Designing an antibody Fv against the thioesterase YigI

The target is the medium/long-chain acyl-CoA thioesterase YigI from Pseudomonadota: MSTNPLPTDPAALRAAFEAVIGRSPFTAWMGTSIEAIEPGQVTIRAPLRPEHRQHHGQAHGAVLAYMADTAVSWAAATVVGDVVTSEFKINLLAPARGQALSARGEVLRAGRRQAVVRADVWAHDGERREHVATCLATIAVLQAPVPA

The starting binder, with its heavy (HC) and light (LC) chains each numbered sequentially, is: VH: DVQLQESGPSLVKPSQTLSLTCSVTGDSIGKRDVSWIRKFPGNRLEYMGYVVGGGGPVYNPSLKSRISITRDTSKNQYYLDLNSVTTEDTATYYCANSLGIYWGQGTLVTVSA VL: DIVLTQSPATLSVTPGNSVSLSCRASQSVNNVFHWYQQKSHESPRLLIKYNTILLSGIPSRFRGRGRGTRFRLSINSVETEDFGMYFCQQGGTIGWTFGGGTKLEIK

Predicted starting complex, target first:
């Protein structure tokens, strides 16, 4: 029996991934929310809290990596189901200051065993935003359908 | 332009929860950070916290156990709840956008038995 | 708590002269550090965020700098509209605090 198709309706996808946040203490602790979601594409946000910052007041590089990893993993999951990150590479582009971060993940190609996904991370300072990281990732598919 | 207006009770008893509403109008509604700041008698200011556009709250660590900032985006309203108030919470409460570019006029809240 | 001590408490200046307002922290803070202005009968407003970033519409005669425990707000060639109260604020992990303010007034 093949797996049921993932919902393609953005509202249904949002509800499913909001439930994932509810079950994920680290994701919830980061204050993560979904700005936009559709098959193959997700945008998430999180506030920049004092504990997210390094000694210069900018977002810690690990927080940027968290945003990128979550964006690539969730974007892949919207099209292939349950996943785990196999690898990703992140380039830090600019100091991340401001009040919030956002990240957009976009699937470049999805196969049976893995997906290749990009993410971009922005720091928001009032109405300004700055591109602060870019990421390319390989995401492994955990549960391929089992033929009946 | 953005306009912000505070509303809520002017008198609250000790140990109760202080609840205020910030109503936001103007061209940039719904995408901005909204902050709560208060000014004590004697002109001392305290930045209480904010909620980011499209995201969750960030609180002053000194208030973290007592404060909740929430919103209803369909009404363009933002809410401050401060639990377990004492007379030391008597202050003028302001809401503001984007860390404090535009401020409301402020509302005086007195905590008294 | 991190105490921010602003000095002087009052600074009298003739328009056209330049001033520097001091804010000293009781322990080292990062650049989540902001400057606010409050004129008589007005709400406060943000002038400079993250130590050095001037808000849109604020004159370039305003400048923030500093790090660690010592921060300054400079105003080159003070104009009559600059008179009022100035507050520094820090947003660290221990607790967010404001300084007590510096009143800038006409000499």
């Amino acid at each position: 029996m093949s797996t049921n198709p993932l919902p393609t309706d953005p509202a249904a996808l949002r509800a499913a991934f909001e439930a994932v946040i509810g079950r994920s203490p680290f994701t919830a602790w980061m204050g993560t929310s979904i700005e936009a979601i559709e098959p193959g594409q997700v945008t998430i946000r999180a506030p920049l809290r004092p504990e997210h910052r390094q000694h210069h007041g900018q977002a810690h590089g690990a927080v940027l990596a968290y945003m990128a990893d979550t964006a690539v993993s969730w974007a892949a999951a919207t099209v292939v189901g349950d996943v785990v990150t196999s690898e990703f590479k992140i380039n830090l582009l600019a100091p991340a200051r401001g009040q919030a971060l956002s990240a957009r993940g976009e699937v470049l190609r999805a196969g049976r065993r893995q997906a290749v996904v990009r993410a971009d991370v922005w720091a928001h300072d009032g109405e300004r935003r700055e591109h602060v990281a870019t990421c390319l990732a390989t995401i492994a598919v955990l549960q391929a359908p089992v033929p009946a | 332009d953005v306009q912000l207006q505070e509303s809520g009770p002017s008198l609250v008893k000790p140990s109760q929860t202080l609840s205020l509403t910030c109503s936001v109008t103007g061209d940039s509604i719904g995408k901005r950070d909204v902050s709560w700041i208060r000014k004590f008698p004697g002109n001392r200011l305290e930045y209480m916290g904010y909620v980011v556009g499209g995201g969750g709250p960030v609180y002053n660590p000194s208030l973290k156990s007592r404060i909740s900032i929430t919103r209803d985006t369909s009404k363009n309203q933002y809410y401050l709840d401060l639990n377990s108030v004492t007379t030391e919470d008597t202050a003028t409460y302001y809401c503001a956008n984007s860390l404090g570019i535009y401020w409301g006029q402020g509302t005086l809240v007195t905590v008294s038995a | 708590d991190i105490v921010l001590t602003q000095s002087p408490a009052t600074l009298s200046v003739t328009p056209g002269n330049s001033v520097s307002l001091s804010c000293r922290a009781s322990q080292s803070v990062n650049n989540v550090f902001h400057w606010y202005q409050q004129k008589s009968h007005e709400s406060p407003r943000l002038l400079i965020k993250y130590n050095t970033i001037l808000l849109s519409g604020i004159p370039s005669r305003f400048r923030g700098r500093g790090r660690g425990t010592r921060f300054r707000l400079s105003i080159n060639s003070v104009e009559t509209e600059d008179f009022g109260m100035y507050f520094c604020q820090q947003g660290g992990t221990i607790g967010w605090t404001f300084g007590g303010g510096t009143k800038l007034e006409i000499k």

Every structure and outcome here is a computed prediction, and none has been checked by experiment.

1. The first mutant swaps LC Val32 to Thr and LC Ile53 to Pro. The valine rests against target Arg53 and Gly57, while the isoleucine grazes target Arg97 and Asp125. Introducing the pair sharply decreases predicted affinity, so the starting design stays. The mutant cannot be placed reliably on the target. Proline may distort CDR-L2, but its effect cannot be separated from the threonine's.

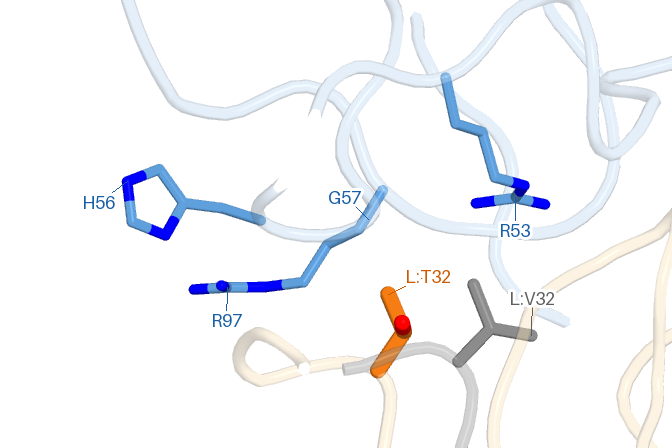
LC Val32 to Thr, overlaid on the earlier pose near target Arg53 and Gly57, with the old side chain gray, the new one orange and target residues blue. These views use one predicted model apiece and draw its polar contacts as dashes; some don't hold up in repeat predictions, and the text doesn't count them.

2. The binder is changed by HC Asp33 to Glu, Gly54 to Ser and Gly56 to His, plus LC Thr93 to Ser. On the target, the aspartate contacts Gln99, the first glycine's backbone hydrogen-bonds to Ser33, the second brushes Gly31 and Pro47, and the threonine meets Pro50. What follows for predicted binding is severe impairment relative to the start. No dependable complex emerges, though added side chains could crowd the glycine-rich CDR-H2 loop.

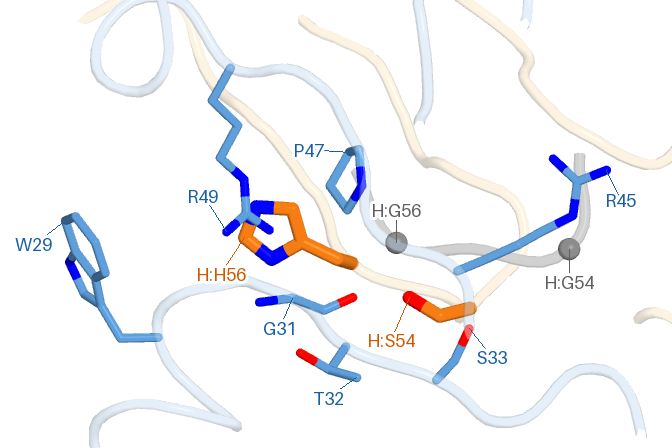
HC Gly54 to Ser and Gly56 to His, overlaid on the earlier pose near target Gly31, Ser33 and Pro47.

3. HC Ile101 to Tyr and Tyr102 to Asn alter CDR-H3 positions that make no consistent target contact. For this mutant, modelled binding improves, and it becomes the best design so far. HC Tyr101 hydrogen-bonds to target Asp125 and lies against that residue and Gly126. Elsewhere, HC Asp33 trades target Gln99 for a salt bridge with target Arg45. A tyrosine's ring and hydroxyl plausibly suit this acidic target loop, although the asparagine may help indirectly.

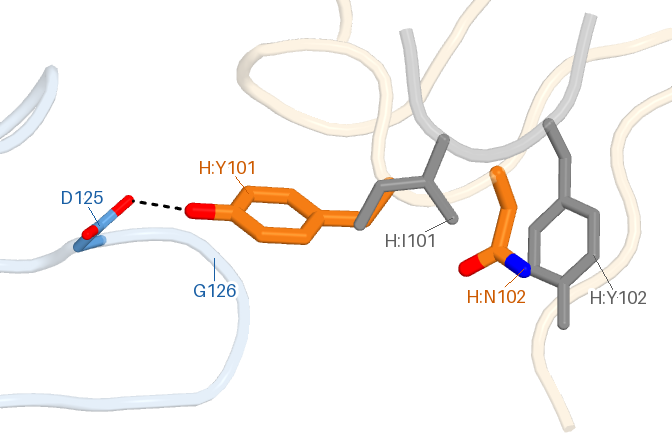
HC Ile101 to Tyr and Tyr102 to Asn, with target Asp125 and Gly126.

4. LC Ile53 to Glu replaces a side chain that only skims target Arg97. When it is introduced, the complex is predicted to be tighter, and the swap is carried forward. The glutamate forms a salt bridge with that arginine. As the only change, it earns the credit, most likely because a carboxylate complements a positive charge that isoleucine cannot use.

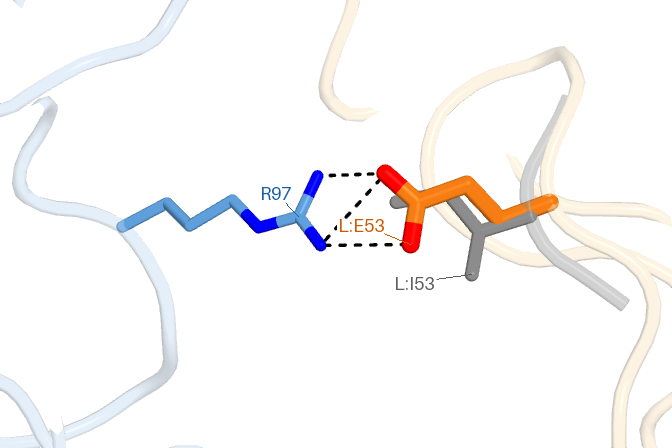
LC Ile53 to Glu, with target Arg97.

5. HC Val52 to Phe and LC Val32 to Leu enlarge two valines, the first sitting on target Pro47 and Ala100, the second on target Arg53 and Gly57. After these swaps, the binder is expected to lose affinity relative to the best design so far. The phenylalanine additionally reaches target Arg45 and Ala46, and the leucine keeps the valine's partners. The contacts do not explain the loss, though the extra bulk may strain the fit.

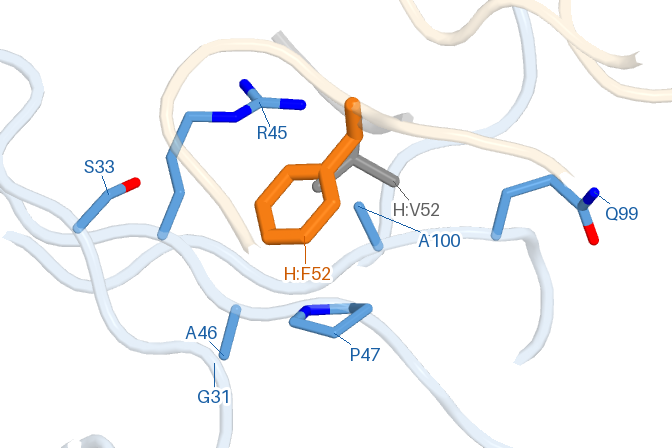
HC Val52 to Phe, with target Arg45, Ala46, Pro47 and Ala100.

6. This mutant combines HC Arg32 to Lys, HC Ser98 to Val and LC Gly91 to Trp. On the target, the arginine leans on Glu127, the serine hydrogen-bonds to Gln99 and the Gly126 backbone, and the glycine grazes Pro50 and Arg53. Introducing the swaps decreases computed affinity, and they are dropped. The lysine loses contact, the valine meets target Gln99 without hydrogen bonding, and the tryptophan gains nothing. HC Tyr101 also loses its hydrogen bond to target Asp125, so a thinner polar network may be responsible.

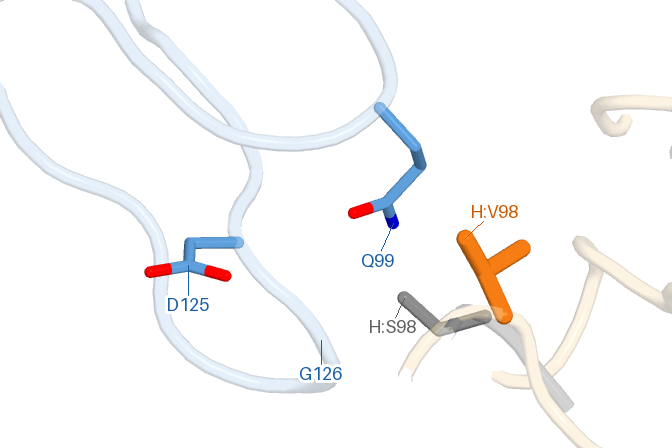
HC Ser98 to Val, with target Gln99, Asp125 and Gly126.

7. The binder is changed by HC Val52 to Trp, HC Gly53 to Glu and LC Gly91 to Met. The valine covers target Pro47 and Ala100, the HC glycine brushes target Arg45, and the LC glycine brushes target Pro50 and Arg53. The predicted result is impaired binding, so none is kept. The tryptophan spreads over target Arg45, Gln99, Ala100 and His124 but leaves Pro47, while the other new residues hardly engage. Again, HC position 52 may prefer something compact.

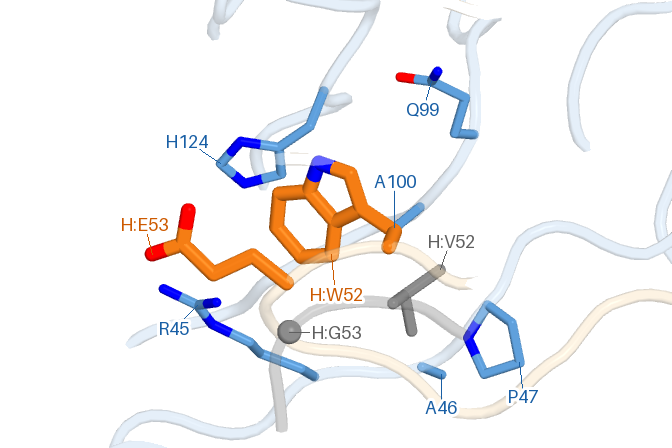
HC Val52 to Trp and Gly53 to Glu, with target Arg45, Pro47, Gln99 and His124.

8. Here the swaps are HC Ser35 to Val, Gly53 to Leu and Val58 to Ile. The serine has no lasting target contact, the glycine skims target Arg45, and the valine lies on target Pro47 and Arg49. For this mutant, predicted binding deteriorates greatly, and it is set aside. With no trustworthy placement, contacts cannot tell us why, although all three swaps add bulk.

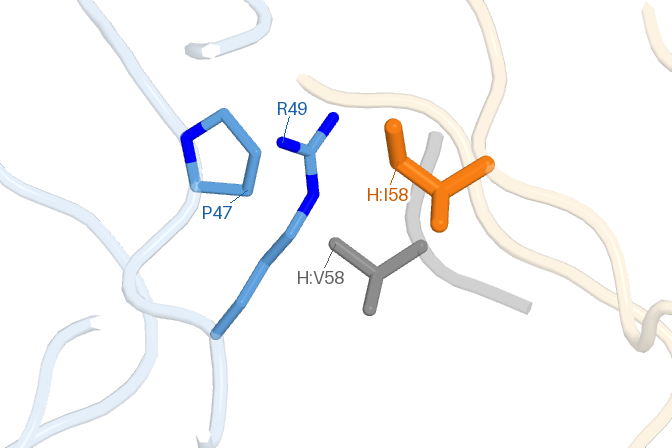
HC Val58 to Ile, with target Pro47 and Arg49.

9. HC Ser35 to Ala and Gly55 to Asp accompany LC Tyr50 to His and Glu53 to Gln. The serine has no regular target partner, and the glycine's backbone hydrogen-bonds to target Ser33. The tyrosine hydrogen-bonds to the target's Gly98 backbone and rests on its Arg97, which pairs with the glutamate. When these swaps are introduced, the modelled complex is far weaker, and they are discarded. The binding geometry is uncertain, but neutralizing the helpful glutamate plausibly contributes.

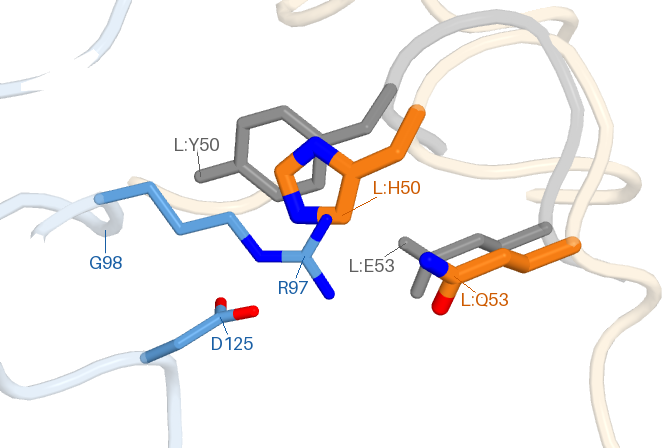
LC Tyr50 to His and Glu53 to Gln, overlaid on the earlier pose near target Arg97, Gly98 and Asp125.

10. This mutant carries HC Gly54 to Ala, Gly56 to Thr, Val58 to Glu and Leu99 to Gly. On the target, the glycine backbones hydrogen-bond to Ser33 and Gly31 respectively, the valine contacts Pro47 and Arg49, and the leucine contacts Gln99. After the swaps, the binder shows a predicted gain in affinity and becomes the best design so far. HC Glu58 forms a salt bridge with target Arg49, and HC Val2 picks up target Glu127, while the other three swapped positions loosen their contacts. The new charge pair is the likeliest benefit, though it is not tested alone.

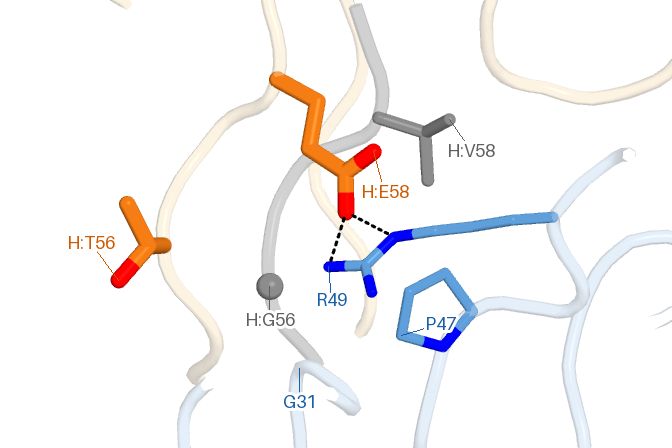
HC Val58 to Glu and Gly56 to Thr, with target Gly31, Pro47 and Arg49.

11. HC Asp33 to Gly, Tyr50 to Asn and Gly55 to Ser come with LC Thr93 to Asn. The aspartate pairs with target Arg45, and the others lightly touch target Pro47, Ser33 and Gln99, respectively. Introducing the set lowers expected affinity, so it is not retained. HC positions 33 and 50 disengage, HC Ser55 settles on target Pro47, and LC Asn93 grazes target Pro50. Losing the aspartate's salt bridge may outweigh a new one between HC Arg32 and target Glu127.

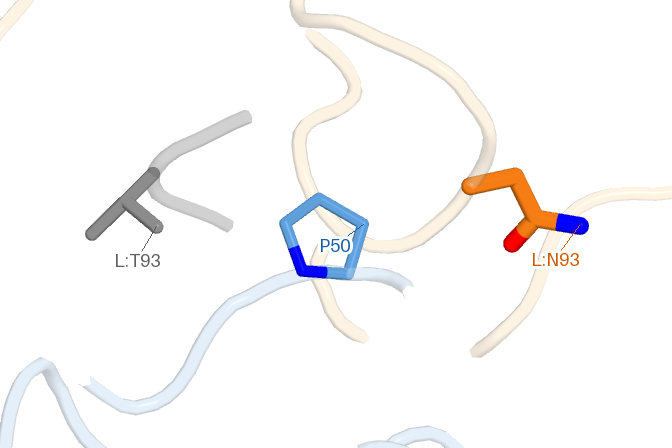
LC Thr93 to Asn near target Pro50, with the old binder overlaid on the new pose.

12. The binder is changed by HC Ser98 to Thr, LC Val32 to Pro and LC Tyr50 to Trp. On the target, the serine meets Gln99, the valine meets Arg53 and Gly57, and the tyrosine contacts Arg97 and Asp125 while hydrogen-bonding to the Gly98 backbone. What follows is enhanced predicted binding, and all three are carried forward. The threonine keeps target Gln99, the proline keeps target Arg53, and the tryptophan spans target Gly57, Gln58 and Arg97. LC Asn30 gains a hydrogen bond to the target's His55 backbone. The broader ring and a stiffer CDR-L1 could both help.

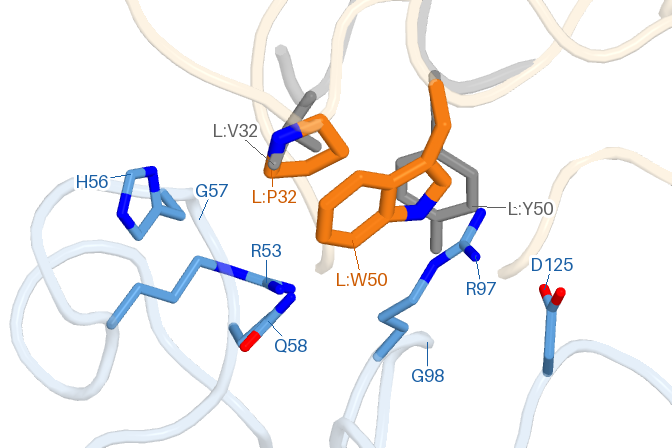
LC Tyr50 to Trp and Val32 to Pro, with target Arg53, Gly57, Gln58 and Arg97.

13. The swaps are LC Pro32 to Ile and Lys49 to Asn. The proline sits against target Arg53, and the framework lysine forms a salt bridge with target Asp125, close to the like charge of target Arg128. For this mutant, computed binding deteriorates, and the best design so far stands. The isoleucine shifts to target Gly57, and the asparagine scarcely reaches target Asp125. The lysine's salt bridge may be worth more than the nearby repulsion costs.

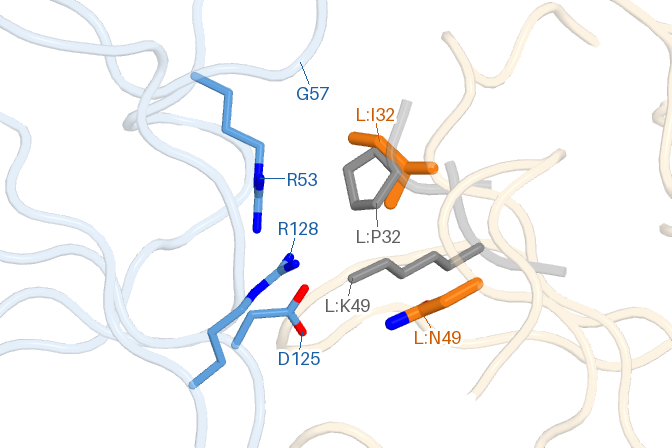
LC Pro32 to Ile and Lys49 to Asn, with target Arg53, Gly57, Asp125 and Arg128.

14. HC Gly55 to Ser joins LC Asn31 to Leu and Ile94 to Asp. On the target, the glycine brushes Ser33, the asparagine brushes His56 and Gly57, and the isoleucine lies against Arg49. When the swaps are introduced, the complex is predicted to be much weaker, and they are dropped. The serine's contact stays slight, and both new LC residues rest on target Pro50. The aspartate makes no salt bridge with target Arg49, so stranding its charge against a proline may be costly.

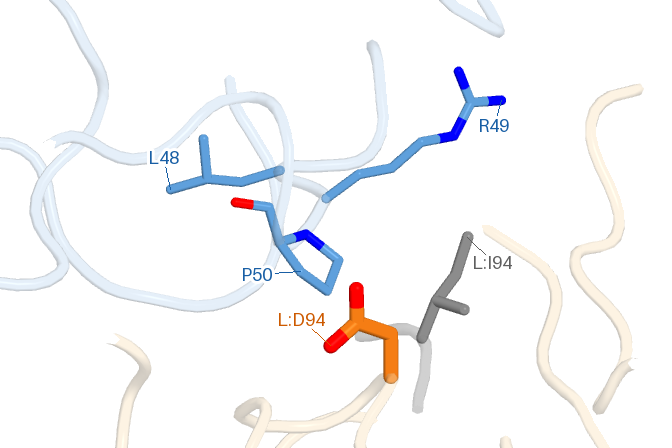
LC Ile94 to Asp, with target Leu48, Arg49 and Pro50.

15. This mutant has HC Tyr50 to Ile and Tyr101 to Arg, with LC Glu53 to Met and Thr93 to Ile. On the target, the first tyrosine contacts Pro47, the second holds Asp125 and Gly126, the glutamate pairs with Arg97, and the threonine grazes Gln99. After these swaps, the binder shows a large predicted loss in affinity relative to the best design so far. No credible arrangement is found, but removing several established contacts together is a reasonable suspect.

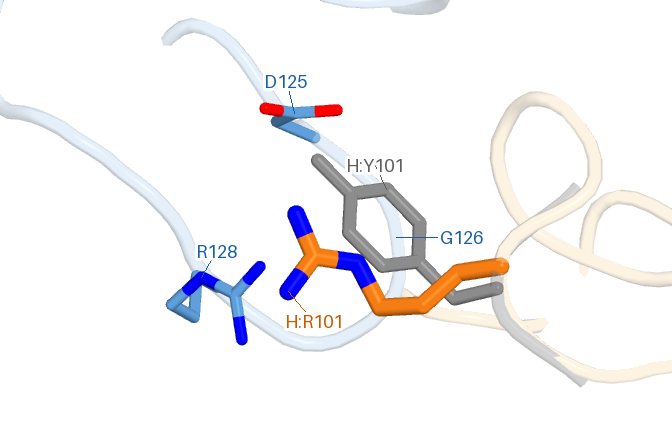
HC Tyr101 to Arg, overlaid on the earlier pose near target Asp125, Gly126 and Arg128.

16. HC Tyr50 to Asp and Asn97 to Asp are combined with LC Asn31 to Gly. The tyrosine rests on target Pro47, the HC asparagine skims target Gly126 and Glu127, and the LC asparagine skims target His56 and Gly57. Introducing the swaps decreases predicted affinity, and none is kept. HC Asp50 loses contact, the other two stay peripheral, and LC Asn30 loses its hydrogen bond to target His55. Lost packing and added negative charge beside an acidic target loop may both count.

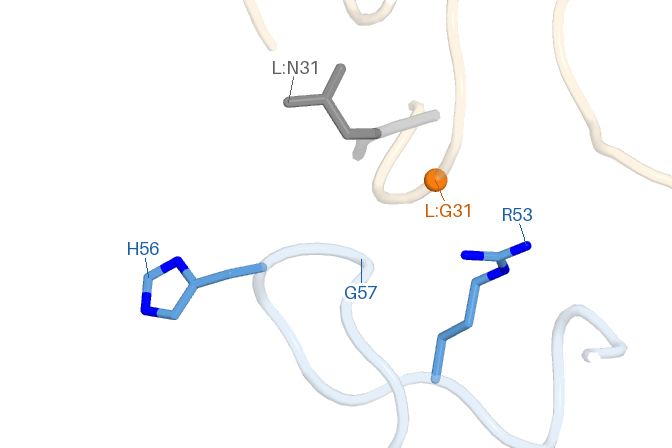
LC Asn31 to Gly, with target Arg53, His56 and Gly57.

The best design overall is mutant 12, which also carries the swaps of mutants 3, 4 and 10. It is predicted to bind far better than the start, with a confidently modelled interface. Its sequence is: VH: DVQLQESGPSLVKPSQTLSLTCSVTGDSIGKRDVSWIRKFPGNRLEYMGYVVGAGTPEYNPSLKSRISITRDTSKNQYYLDLNSVTTEDTATYYCANTGGYNWGQGTLVTVSA VL: DIVLTQSPATLSVTPGNSVSLSCRASQSVNNPFHWYQQKSHESPRLLIKWNTELLSGIPSRFRGRGRGTRFRLSINSVETEDFGMYFCQQGGTIGWTFGGGTKLEIK

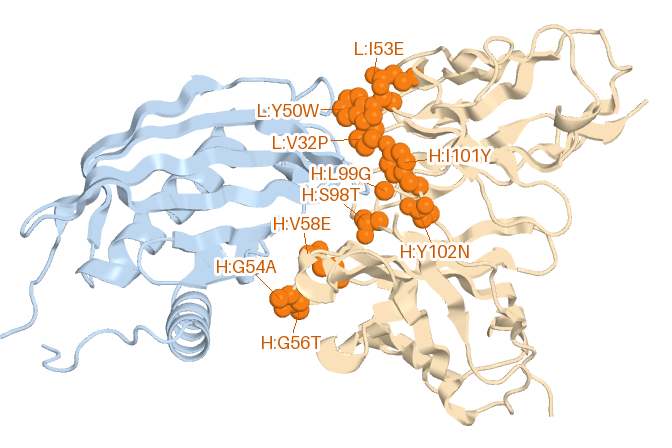
The whole final complex, with the target pale blue, the binder pale orange and side chains that differ from the start as orange spheres.

The predictions favor a binder that answers this target's charges. Acidic side chains at HC 33, HC 58 and LC 53 pair with target Arg45, Arg49 and Arg97, respectively, while LC Lys49 and the hydrogen-bonding HC Tyr101 engage target Asp125. Only LC Glu53 is tested alone, so the other preferences are less certain.

For packing, they favor HC Tyr50 and a compact HC Val52 on target Pro47, a small hydroxyl-bearing residue at HC 98 by target Gln99, and nonpolar LC Ile94 on target Arg49. They also favor LC Pro32 on target Arg53, together with a broad aromatic ring at LC 50 across target Gly57, Gln58 and Arg97.

They argue against removing the final design's salt bridges, putting bulky residues at HC 52, HC 53 or LC 91, and shrinking HC Tyr50. Nor does an acid suit every position near an arginine: in these models, it appears useful where it actually forms the pair.